Side-chain substitutions in a nanobody against HK97 gp40

The target is bacteriophage HK97 gp40.

Target sequence: MAHSITVKLNKPAREFQAGESIGFNVRAGVQYYDRQSKKKEWTNYSAAVFARPGPQADYYRSVLVEGSIVELTGDSIKVDVYQGNNGQTNTLELQNAKIGFVSSGQQQSSQATSGAEQFDDSIPF

Starting nanobody, numbered sequentially along the chain: QVQLVESGGGLVQAGGSLRLSCAASGRIDDDILMGWYRQAPGKQRELVAAIFLDRLTIYGDFVKGRFTISRGNAKNTVYLQMNSLSVEDTAVYYCAAMEPRDGEIVRLSPEGYDYWGQGTQVTVSS

Predicted starting complex, target first:
Amino acid sequence: MAHSITVKLNKPAREFQAGESIGFNVRAGVQYYDRQSKKKEWTNYSAAVFARPGPQADYYRSVLVEGSIVELTGDSIKVDVYQGNNGQTNTLELQNAKIGFVSSGQQQSSQATSGAEQFDDSIPF
Amino acid sequence: QVQLVESGGGLVQAGGSLRLSCAASGRIDDDILMGWYRQAPGKQRELVAAIFLDRLTIYGDFVKGRFTISRGNAKNTVYLQMNSLSVEDTAVYYCAAMEPRDGEIVRLSPEGYDYWGQGTQVTVSS
Repeated sequence: MAHSITVKLNKPAREFQAGESIGFNVRAGVQYYDRQSKKKEWTNYSAAVFARPGPQADYYRSVLVEGSIVELTGDSIKVDVYQGNNGQTNTLELQNAKIGFVSSGQQQSSQATSGAEQFDDSIPF
Repeated sequence: QVQLVESGGGLVQAGGSLRLSCAASGRIDDDILMGWYRQAPGKQRELVAAIFLDRLTIYGDFVKGRFTISRGNAKNTVYLQMNSLSVEDTAVYYCAAMEPRDGEIVRLSPEGYDYWGQGTQVTVSS
């Protein structure tokens, strides 16, 4: 099974190292209006994308930045519901995520800054 | 300053389960990463599990699905559920925390953490 999302990053992915593994914590929120609650609500997404050291990691580091539109594909989604003091936070964590299409603000063509739908980029983290 | 206090360690038979708890107190940033590390005698501390504030979880290779890290209702508490324990899991288990900053690489090795608890002993008997 594959679960794919396409999201706009409003912050760079957080790079981490665990032993010799290089990972990027990609975080994004998508806002929608919920007519039942009469409020704008959030769907929060999180994924770890792992890269081999060297060119692949360099590429991910360069493209997983604010403003990029990123397709992430995981083989499952973990739904995490956290009940905090300021209300409920829902996060959809893609498992075993891979990067698909990327439209980065750093792309070199005349289309480098185009092709991405604007999302409301307020993210609760 | 953040202080970390572990609890839940003890003696357990192989195949058994334990649940460790870690409570953080003091001044805590909104973007705190917490984790569990272990150290067997004569070995280096090694990653057991880490959990980011956005609840992304990372596990050490040896865990192989047996352990689960979770965060409590308050962001300053983490748990480690340890199932299917074996003698090789005998170690002192430490809670650790760091406050990641944007633009910096988060290192999940022991050197990357700002705060450490005093540890809780887990002993697995055969």

All structures here are computed models, so every effect on binding is a prediction rather than a measurement.

The starting design serves as the current lead, and the first variant gives it L56Q and I105Q. Binder L56, in CDR2, rests against target F16, N25 and A48, while binder I105, in CDR3, lies on target E15 and F16. The result is a large predicted loss. The variant has no reliable pose, so its contacts cannot be read. Polar amides probably suit the surface around target F16 less well than hydrocarbon side chains do, although the two substitutions cannot be judged separately.

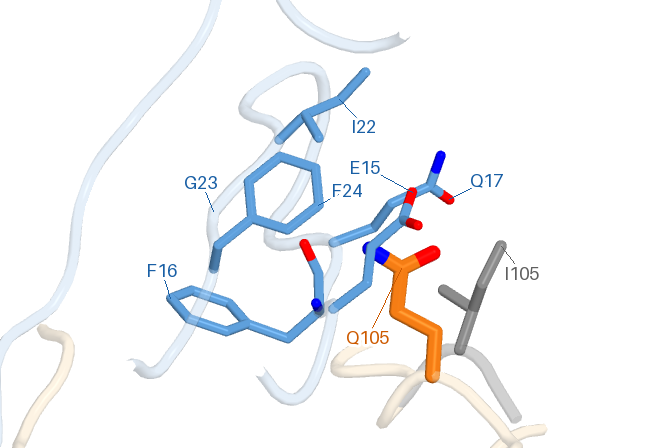
I105Q laid onto the earlier design's pose, with the old side chain gray, the new one orange and target E15, F16, Q17, I22, G23 and F24 blue. Only one of the repeated predictions is pictured each time, with dashes for its possible hydrogen bonds; the text follows the consensus of the predictions, so the two can differ.

V106T alters a CDR3 valine that touches target R14 and F16 and forms backbone-to-backbone hydrogen bonds with target E15 and Q17. Predicted affinity decreases, and the binder's placement becomes uncertain. Threonine has nearly the shape of valine, with a hydroxyl in place of a methyl, so the likely cost is a polar group pressed against the target's aromatic ring.

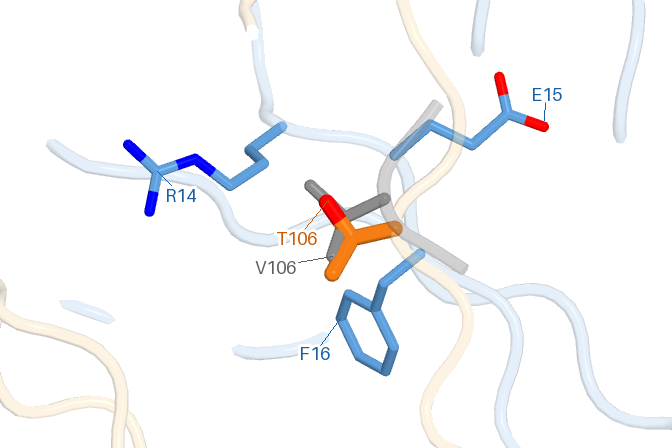
V106T with target R14, E15 and F16.

D54N and I58V come together in CDR2. Binder D54 hydrogen-bonds to target N25 and leans on target R27, and binder I58 touches target F16. The pair is predicted to weaken binding greatly, and no dependable complex emerges. A shorter valine may cover F16 less well, and asparagine removes a negative charge beside an arginine, but this variant isolates neither effect.

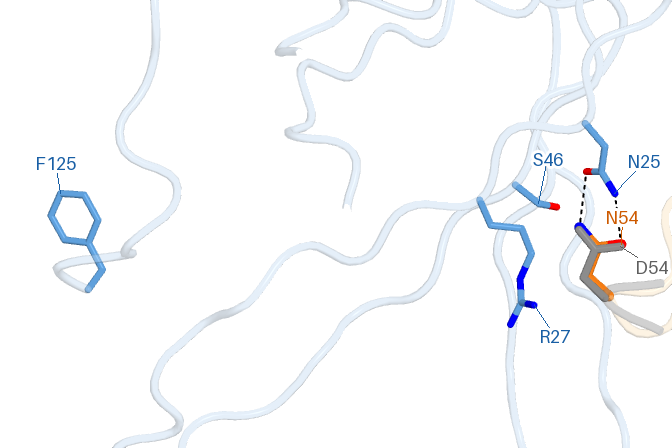
D54N with target N25, R27, S46 and F125.

Another variant combines D54N with L33V. Binder L33, in CDR1, has no steady contact with the target, whereas D54 meets target N25 and R27. The modelled interface improves, and this variant becomes the current lead. Binder N54 keeps the aspartate's contacts, and V33 likewise makes no lasting contact. Elsewhere, binder R101 and E104 gain backbone hydrogen bonds to target R14, while binder F52 stops packing on that arginine. The smaller residue at 33 may let the loops settle differently, though its share of the gain is not isolated here. Since N54 can be tolerated, suspicion for the previous loss shifts toward I58V.

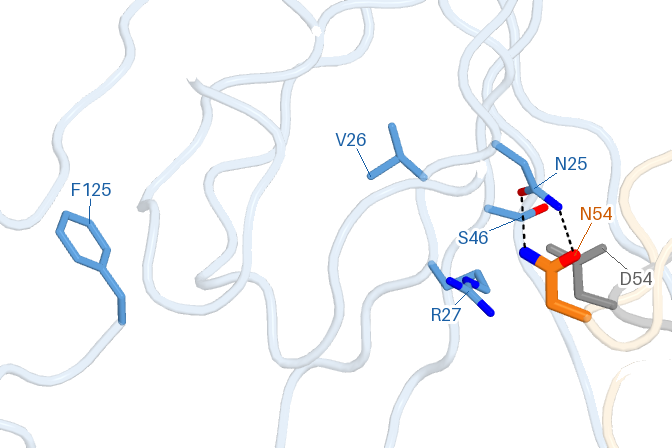
D54N with target N25, V26, R27, S46 and F125.

Next come R55G and M98R. Binder R55, in CDR2, lies against target D80 and Y82 and forms a salt bridge with D80; binder M98, in CDR3, has no consistent target partner. Predicted affinity decreases sharply, and the binder cannot be placed with confidence. Glycine cannot supply the salt bridge, and a new charge at 98 might disturb the conformation of CDR3. Either substitution, or their combination, could be responsible.

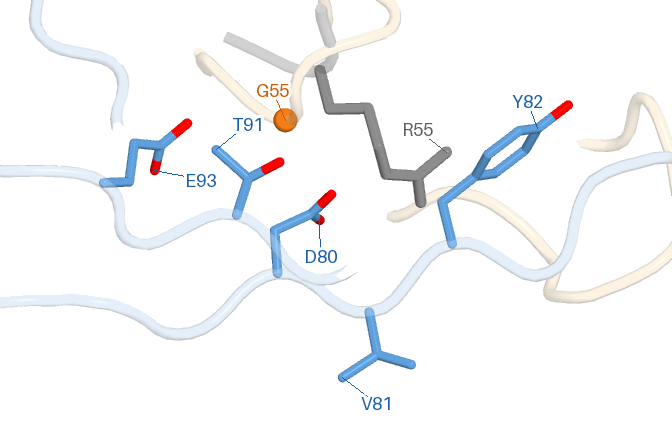
R55G with target D80, V81, Y82, T91 and E93.

L53S replaces a CDR2 leucine that makes no steady contact with the target. It brings a predicted gain and is carried forward, so the current lead now holds V33, S53 and N54. The serine finds no regular partner either, and binder E104 loses its backbone hydrogen bond to target R14. These contacts do not explain the gain. Possibly a small polar residue suits this part of the loop better.

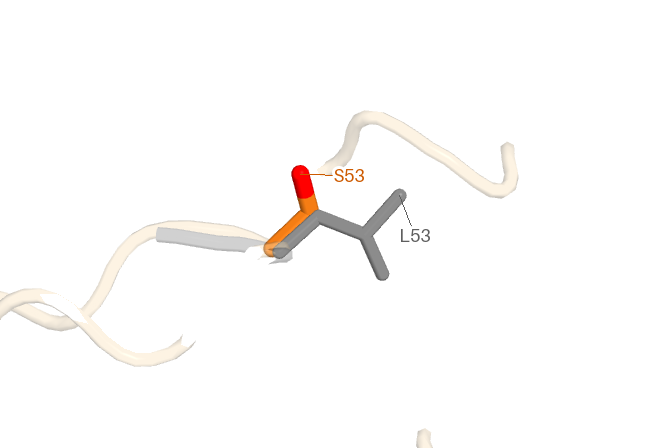
L53S, with no target residue close enough to be drawn.

D31W and R101Y change residues that both engage target R14: binder D31 through a salt bridge from CDR1, and binder R101 through a backbone hydrogen bond from CDR3. The modelled interface deteriorates severely. Binder W31 makes no stable contact, Y101 only grazes the target arginine, and P100 no longer rests on it. New hydrogen bonds from binder T57 to target E93 do not compensate. The likely cause is that the bulky aromatics, taken together, dismantle the arrangement around target R14, including its charge partner.

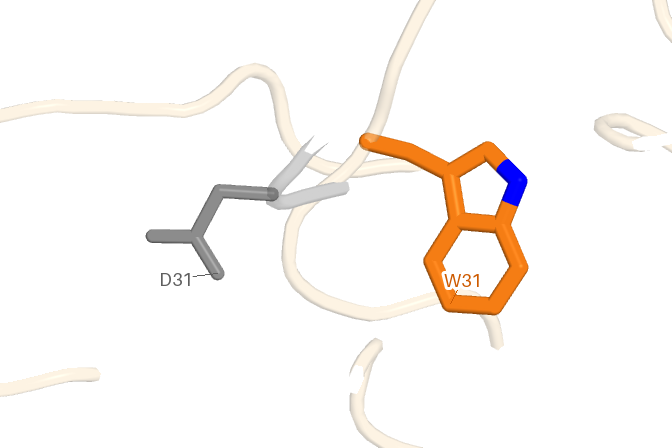
D31W, with the old binder laid onto the new pose and no target residue near enough to be drawn.

N54D restores the starting residue where binder N54 hydrogen-bonds to target N25 and touches target R27. This is predicted to diminish binding, so the current lead keeps asparagine. The aspartate retains those contacts and adds a hydrogen bond to target S46, but backbone hydrogen bonds vanish from binder N73 to target Y82 and from binder R101 to target R14. In this version of the loop, a local gain seems to be paid for elsewhere.

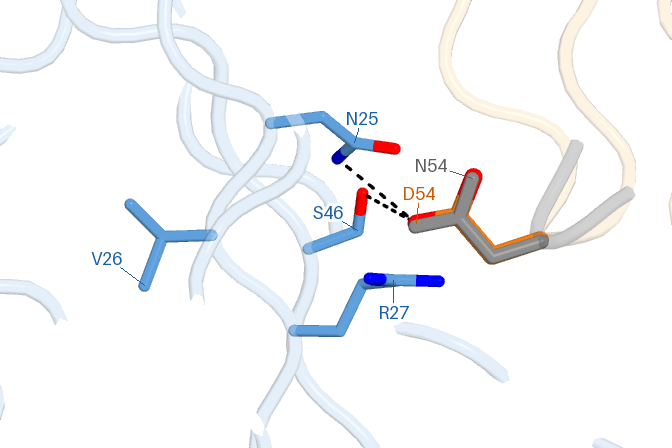
N54D with target N25, V26, R27 and S46.

L56D and I105E put acidic side chains at two aliphatic positions. In the current lead, binder L56 sits against target N25, A47, A48 and E93, and binder I105 against target E15 and F16. A large predicted loss follows, with no trustworthy pose. Carboxylates are costly to remove from water, and these would lie near the like charges of target E93 and E15. As with the glutamine pair, the inference is that at least one of these positions needs a nonpolar side chain.

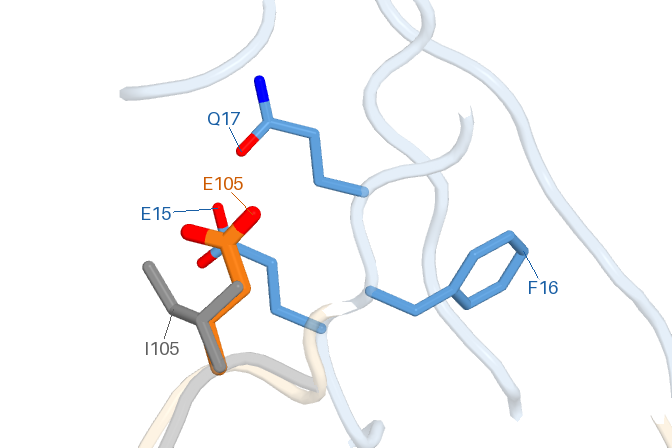
I105E laid onto the earlier design's pose, with target E15, F16 and Q17.

L108F and S109Q are neighbors in CDR3. Binder L108 pairs its backbone with that of target Q17 and touches target A18, while binder S109 only brushes Q17. Predicted affinity decreases. Binder F108 now lies on target F16, without the backbone bond, and binder Q109 has no steady partner. Binder D31, L56 and I105 gain contacts with target R14, F16 and Q17, respectively, but binder P100 and R101 lose theirs with target R14. The larger ring may draw the loop out of its backbone pairing, though the glutamine could also contribute.

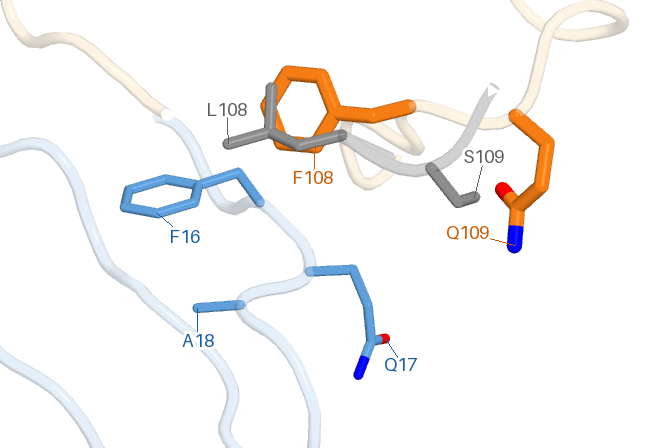
L108F and S109Q with target F16, Q17 and A18.

L56Y is paired with E104W. Binder L56 occupies the patch formed by target N25, A47, A48 and E93, and binder E104, in CDR3, makes only glancing contact with target R14 and E15. The variant is predicted to weaken binding substantially, and its position on the target is unresolved. Tyrosine may be too large for the space that leucine fills, but the tryptophan cannot be ruled out as the cause.

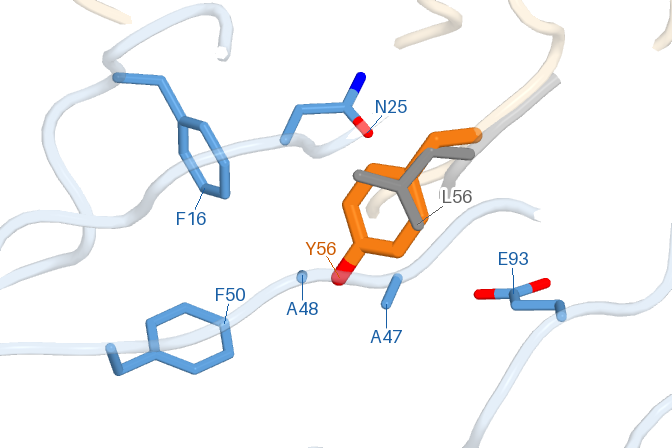
L56Y with target F16, N25, A47, A48, F50 and E93.

R101E reverses the charge of a binder residue whose backbone hydrogen-bonds to target R14. Predicted affinity is essentially unchanged, and the current lead stays. Binder E101 keeps that bond, binder E104 regains its own backbone bond to target R14, and binder N73 loses its bond to target Y82. A contact made by the main chain plausibly depends little on side-chain charge.

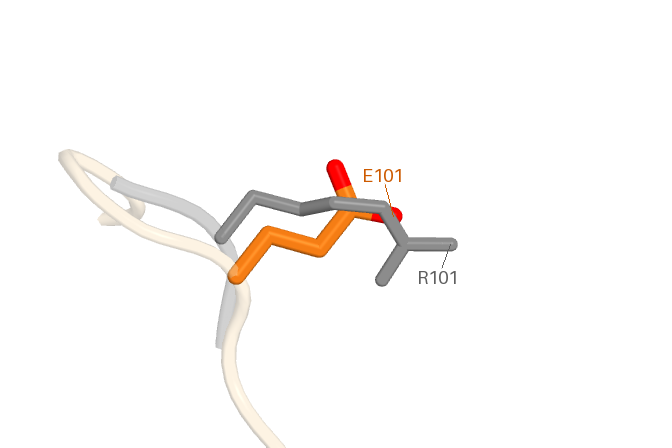
R101E, with no target residue close enough to be drawn.

V33L returns leucine to a CDR1 position where valine has no steady target contact. The predicted loss is large. Leucine makes no lasting contact itself, yet target R14 loses its salt bridge with binder D31, its packing with binder P100 and its hydrogen bond to the backbone of binder R101. This variant isolates position 33, and suggests that side-chain size there controls how CDR1 and CDR3 are presented to the target.

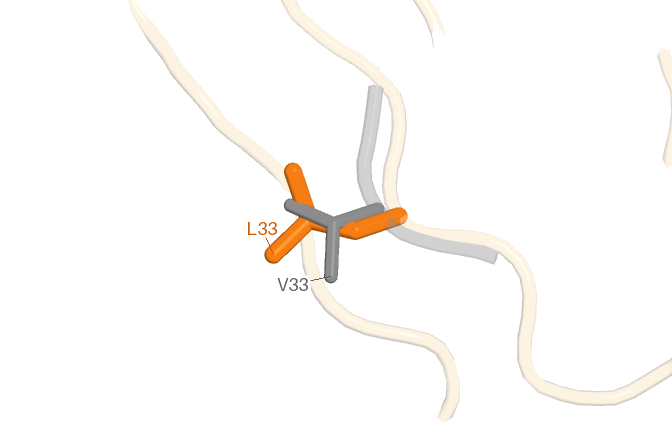
V33L, with no target residue near enough to be shown.

N54D and R55G are now made together. Binder N54 contacts target N25 and R27, and binder R55 lies along target D80 and Y82, forming a salt bridge with the former. The combination is predicted to strengthen binding and becomes the current lead. Binder D54 keeps the asparagine's contacts and also touches target S46, and the backbone of binder G55 hydrogen-bonds to target E93. Binder D30 now reaches target Y82, G84 and N85, while binder N73 and R101 lose their backbone bonds to the target. Glycine's small size and conformational freedom may let the binder settle toward that target loop. N54D alone gave a predicted loss in the same background, so the gain appears to need R55G, by itself or jointly with aspartate. The earlier loss with R55G may therefore reflect M98R or the different neighboring residues.

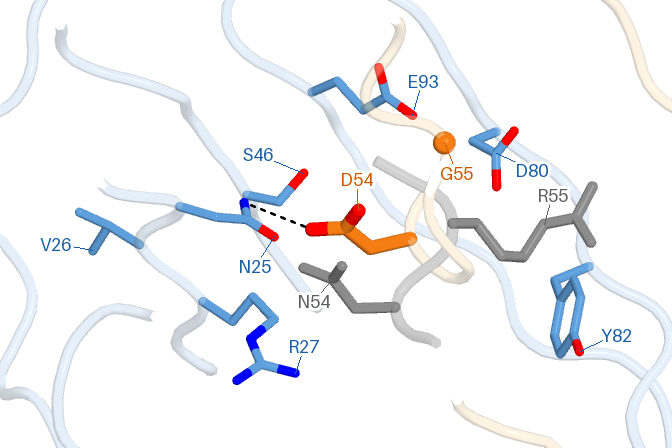
N54D and R55G with target N25, V26, R27, S46, D80, Y82 and E93.

L108R changes the binder leucine that shares a backbone hydrogen bond with target Q17 and rests on target A18. It is predicted to diminish binding greatly, and the models settle on no convincing pose. A long, charged side chain is probably a poor partner for the small nonpolar surface of an alanine.

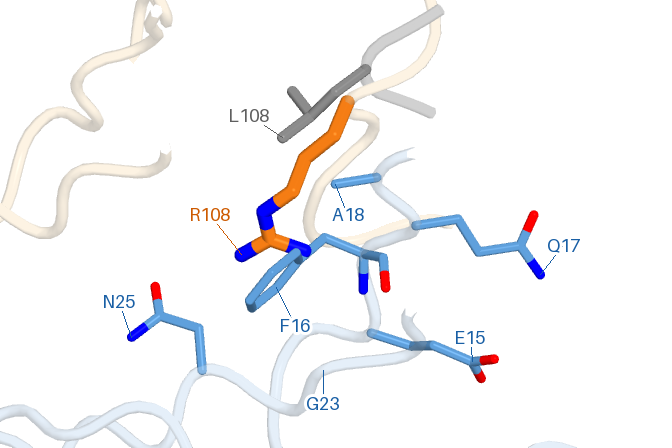
L108R laid onto the earlier design's pose, with target E15, F16, Q17, A18, G23 and N25.

P100Y replaces a CDR3 proline that lies against target R14. The modelled interface deteriorates. Tyrosine touches the same arginine, so the contacts offer no explanation. Proline restricts the backbone, and that stiffness may help hold CDR3 in shape.

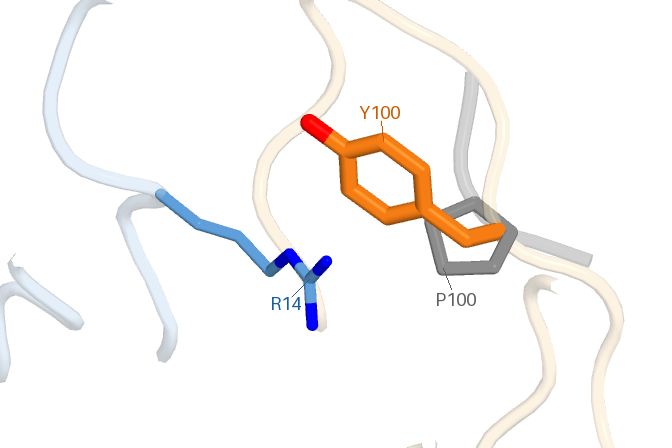
P100Y with target R14.

F52L alters a CDR2 residue whose ring contacts target R14 and F16 in the current lead. Predicted affinity decreases markedly. The leucine reaches neither residue and merely skims target N25, and binder L56 loses a backbone hydrogen bond to target E93. Hydrophobicity alone seems insufficient here: a broad, flat ring can pack against both an arginine and another aromatic in a way that leucine probably cannot.

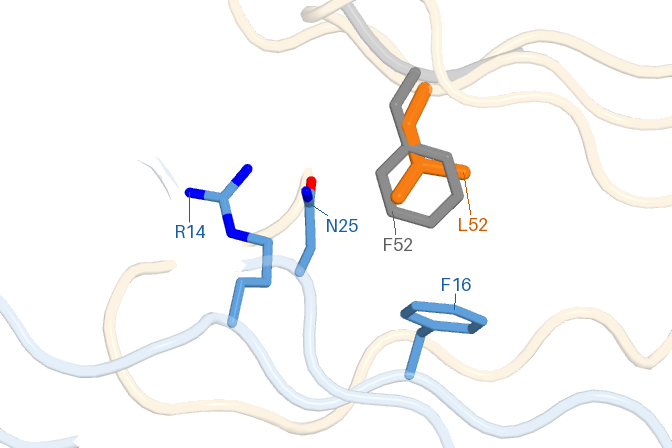
F52L with target R14, F16 and N25.

L108T places threonine where binder L108 meets the backbone of target Q17 and packs against target A18. The outcome is a large predicted loss, with no well-defined complex. A short, polar, beta-branched side chain may cover the alanine poorly. Together with the arginine and phenylalanine variants, this suggests that both the size and the nonpolar character of leucine matter.

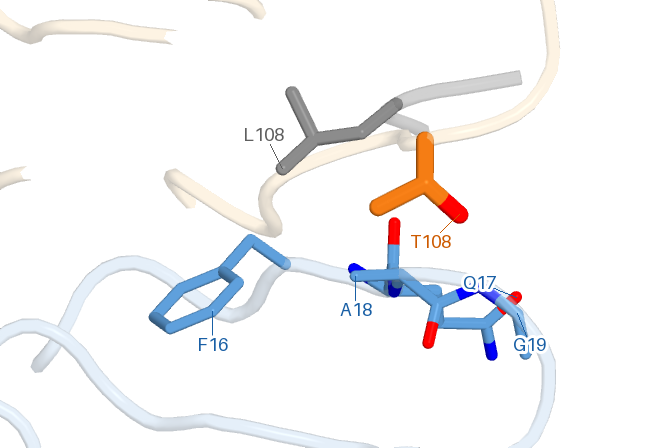
L108T laid onto the earlier design's pose, with target F16, Q17, A18 and G19.

The best design overall is the lead produced by N54D with R55G. It differs from the start by L33V, L53S and R55G, since position 54 has returned to aspartate. Its predicted gain over the start is large, and confidence in its modelled interface is moderate.

Final sequence: QVQLVESGGGLVQAGGSLRLSCAASGRIDDDIVMGWYRQAPGKQRELVAAIFSDGLTIYGDFVKGRFTISRGNAKNTVYLQMNSLSVEDTAVYYCAAMEPRDGEIVRLSPEGYDYWGQGTQVTVSS

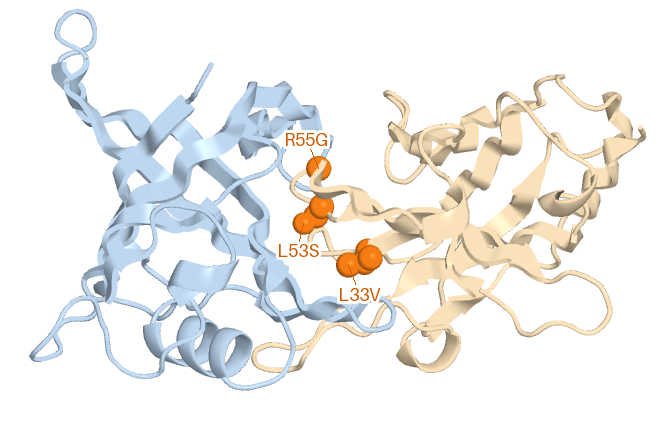
The whole final complex, with the target pale blue, the binder pale orange and the side chains that differ from the start as orange spheres.

The predictions favor a binder that surrounds target R14 and F16 and pairs with the strand that carries them. In CDR3, binder V106 and L108 supply the backbone hydrogen bonds to target E15 and Q17, and aliphatic side chains are preferred at both positions. Binder position 52 favors phenylalanine over leucine. Binder L56, I58 and I105 complete the nonpolar cover over target F16, although the evidence for them comes only from paired substitutions. Beside target R14, the favored arrangement has aspartate at binder position 31 and proline at 100, while 101 accepts either charge.

Small residues are favored where the binder's loops appear to need room: valine at 33, serine at 53, and glycine at 55 alongside aspartate at 54. In the final model, this arrangement has the backbone of binder G55 and L56 bonded to target E93, binder S53 against target Y82, binder R71 in a salt bridge with target D80, and binder D30 and K75 reaching target N85. The predictions argue against polar or charged groups on the patch around target F16 and A18, against leucine at binder position 33, and, more tentatively, against added aromatic bulk at the interface. They also favor choosing binder positions 54 and 55 as a pair, because the same substitution at 54 accompanies a predicted loss or a predicted gain depending on its neighbor.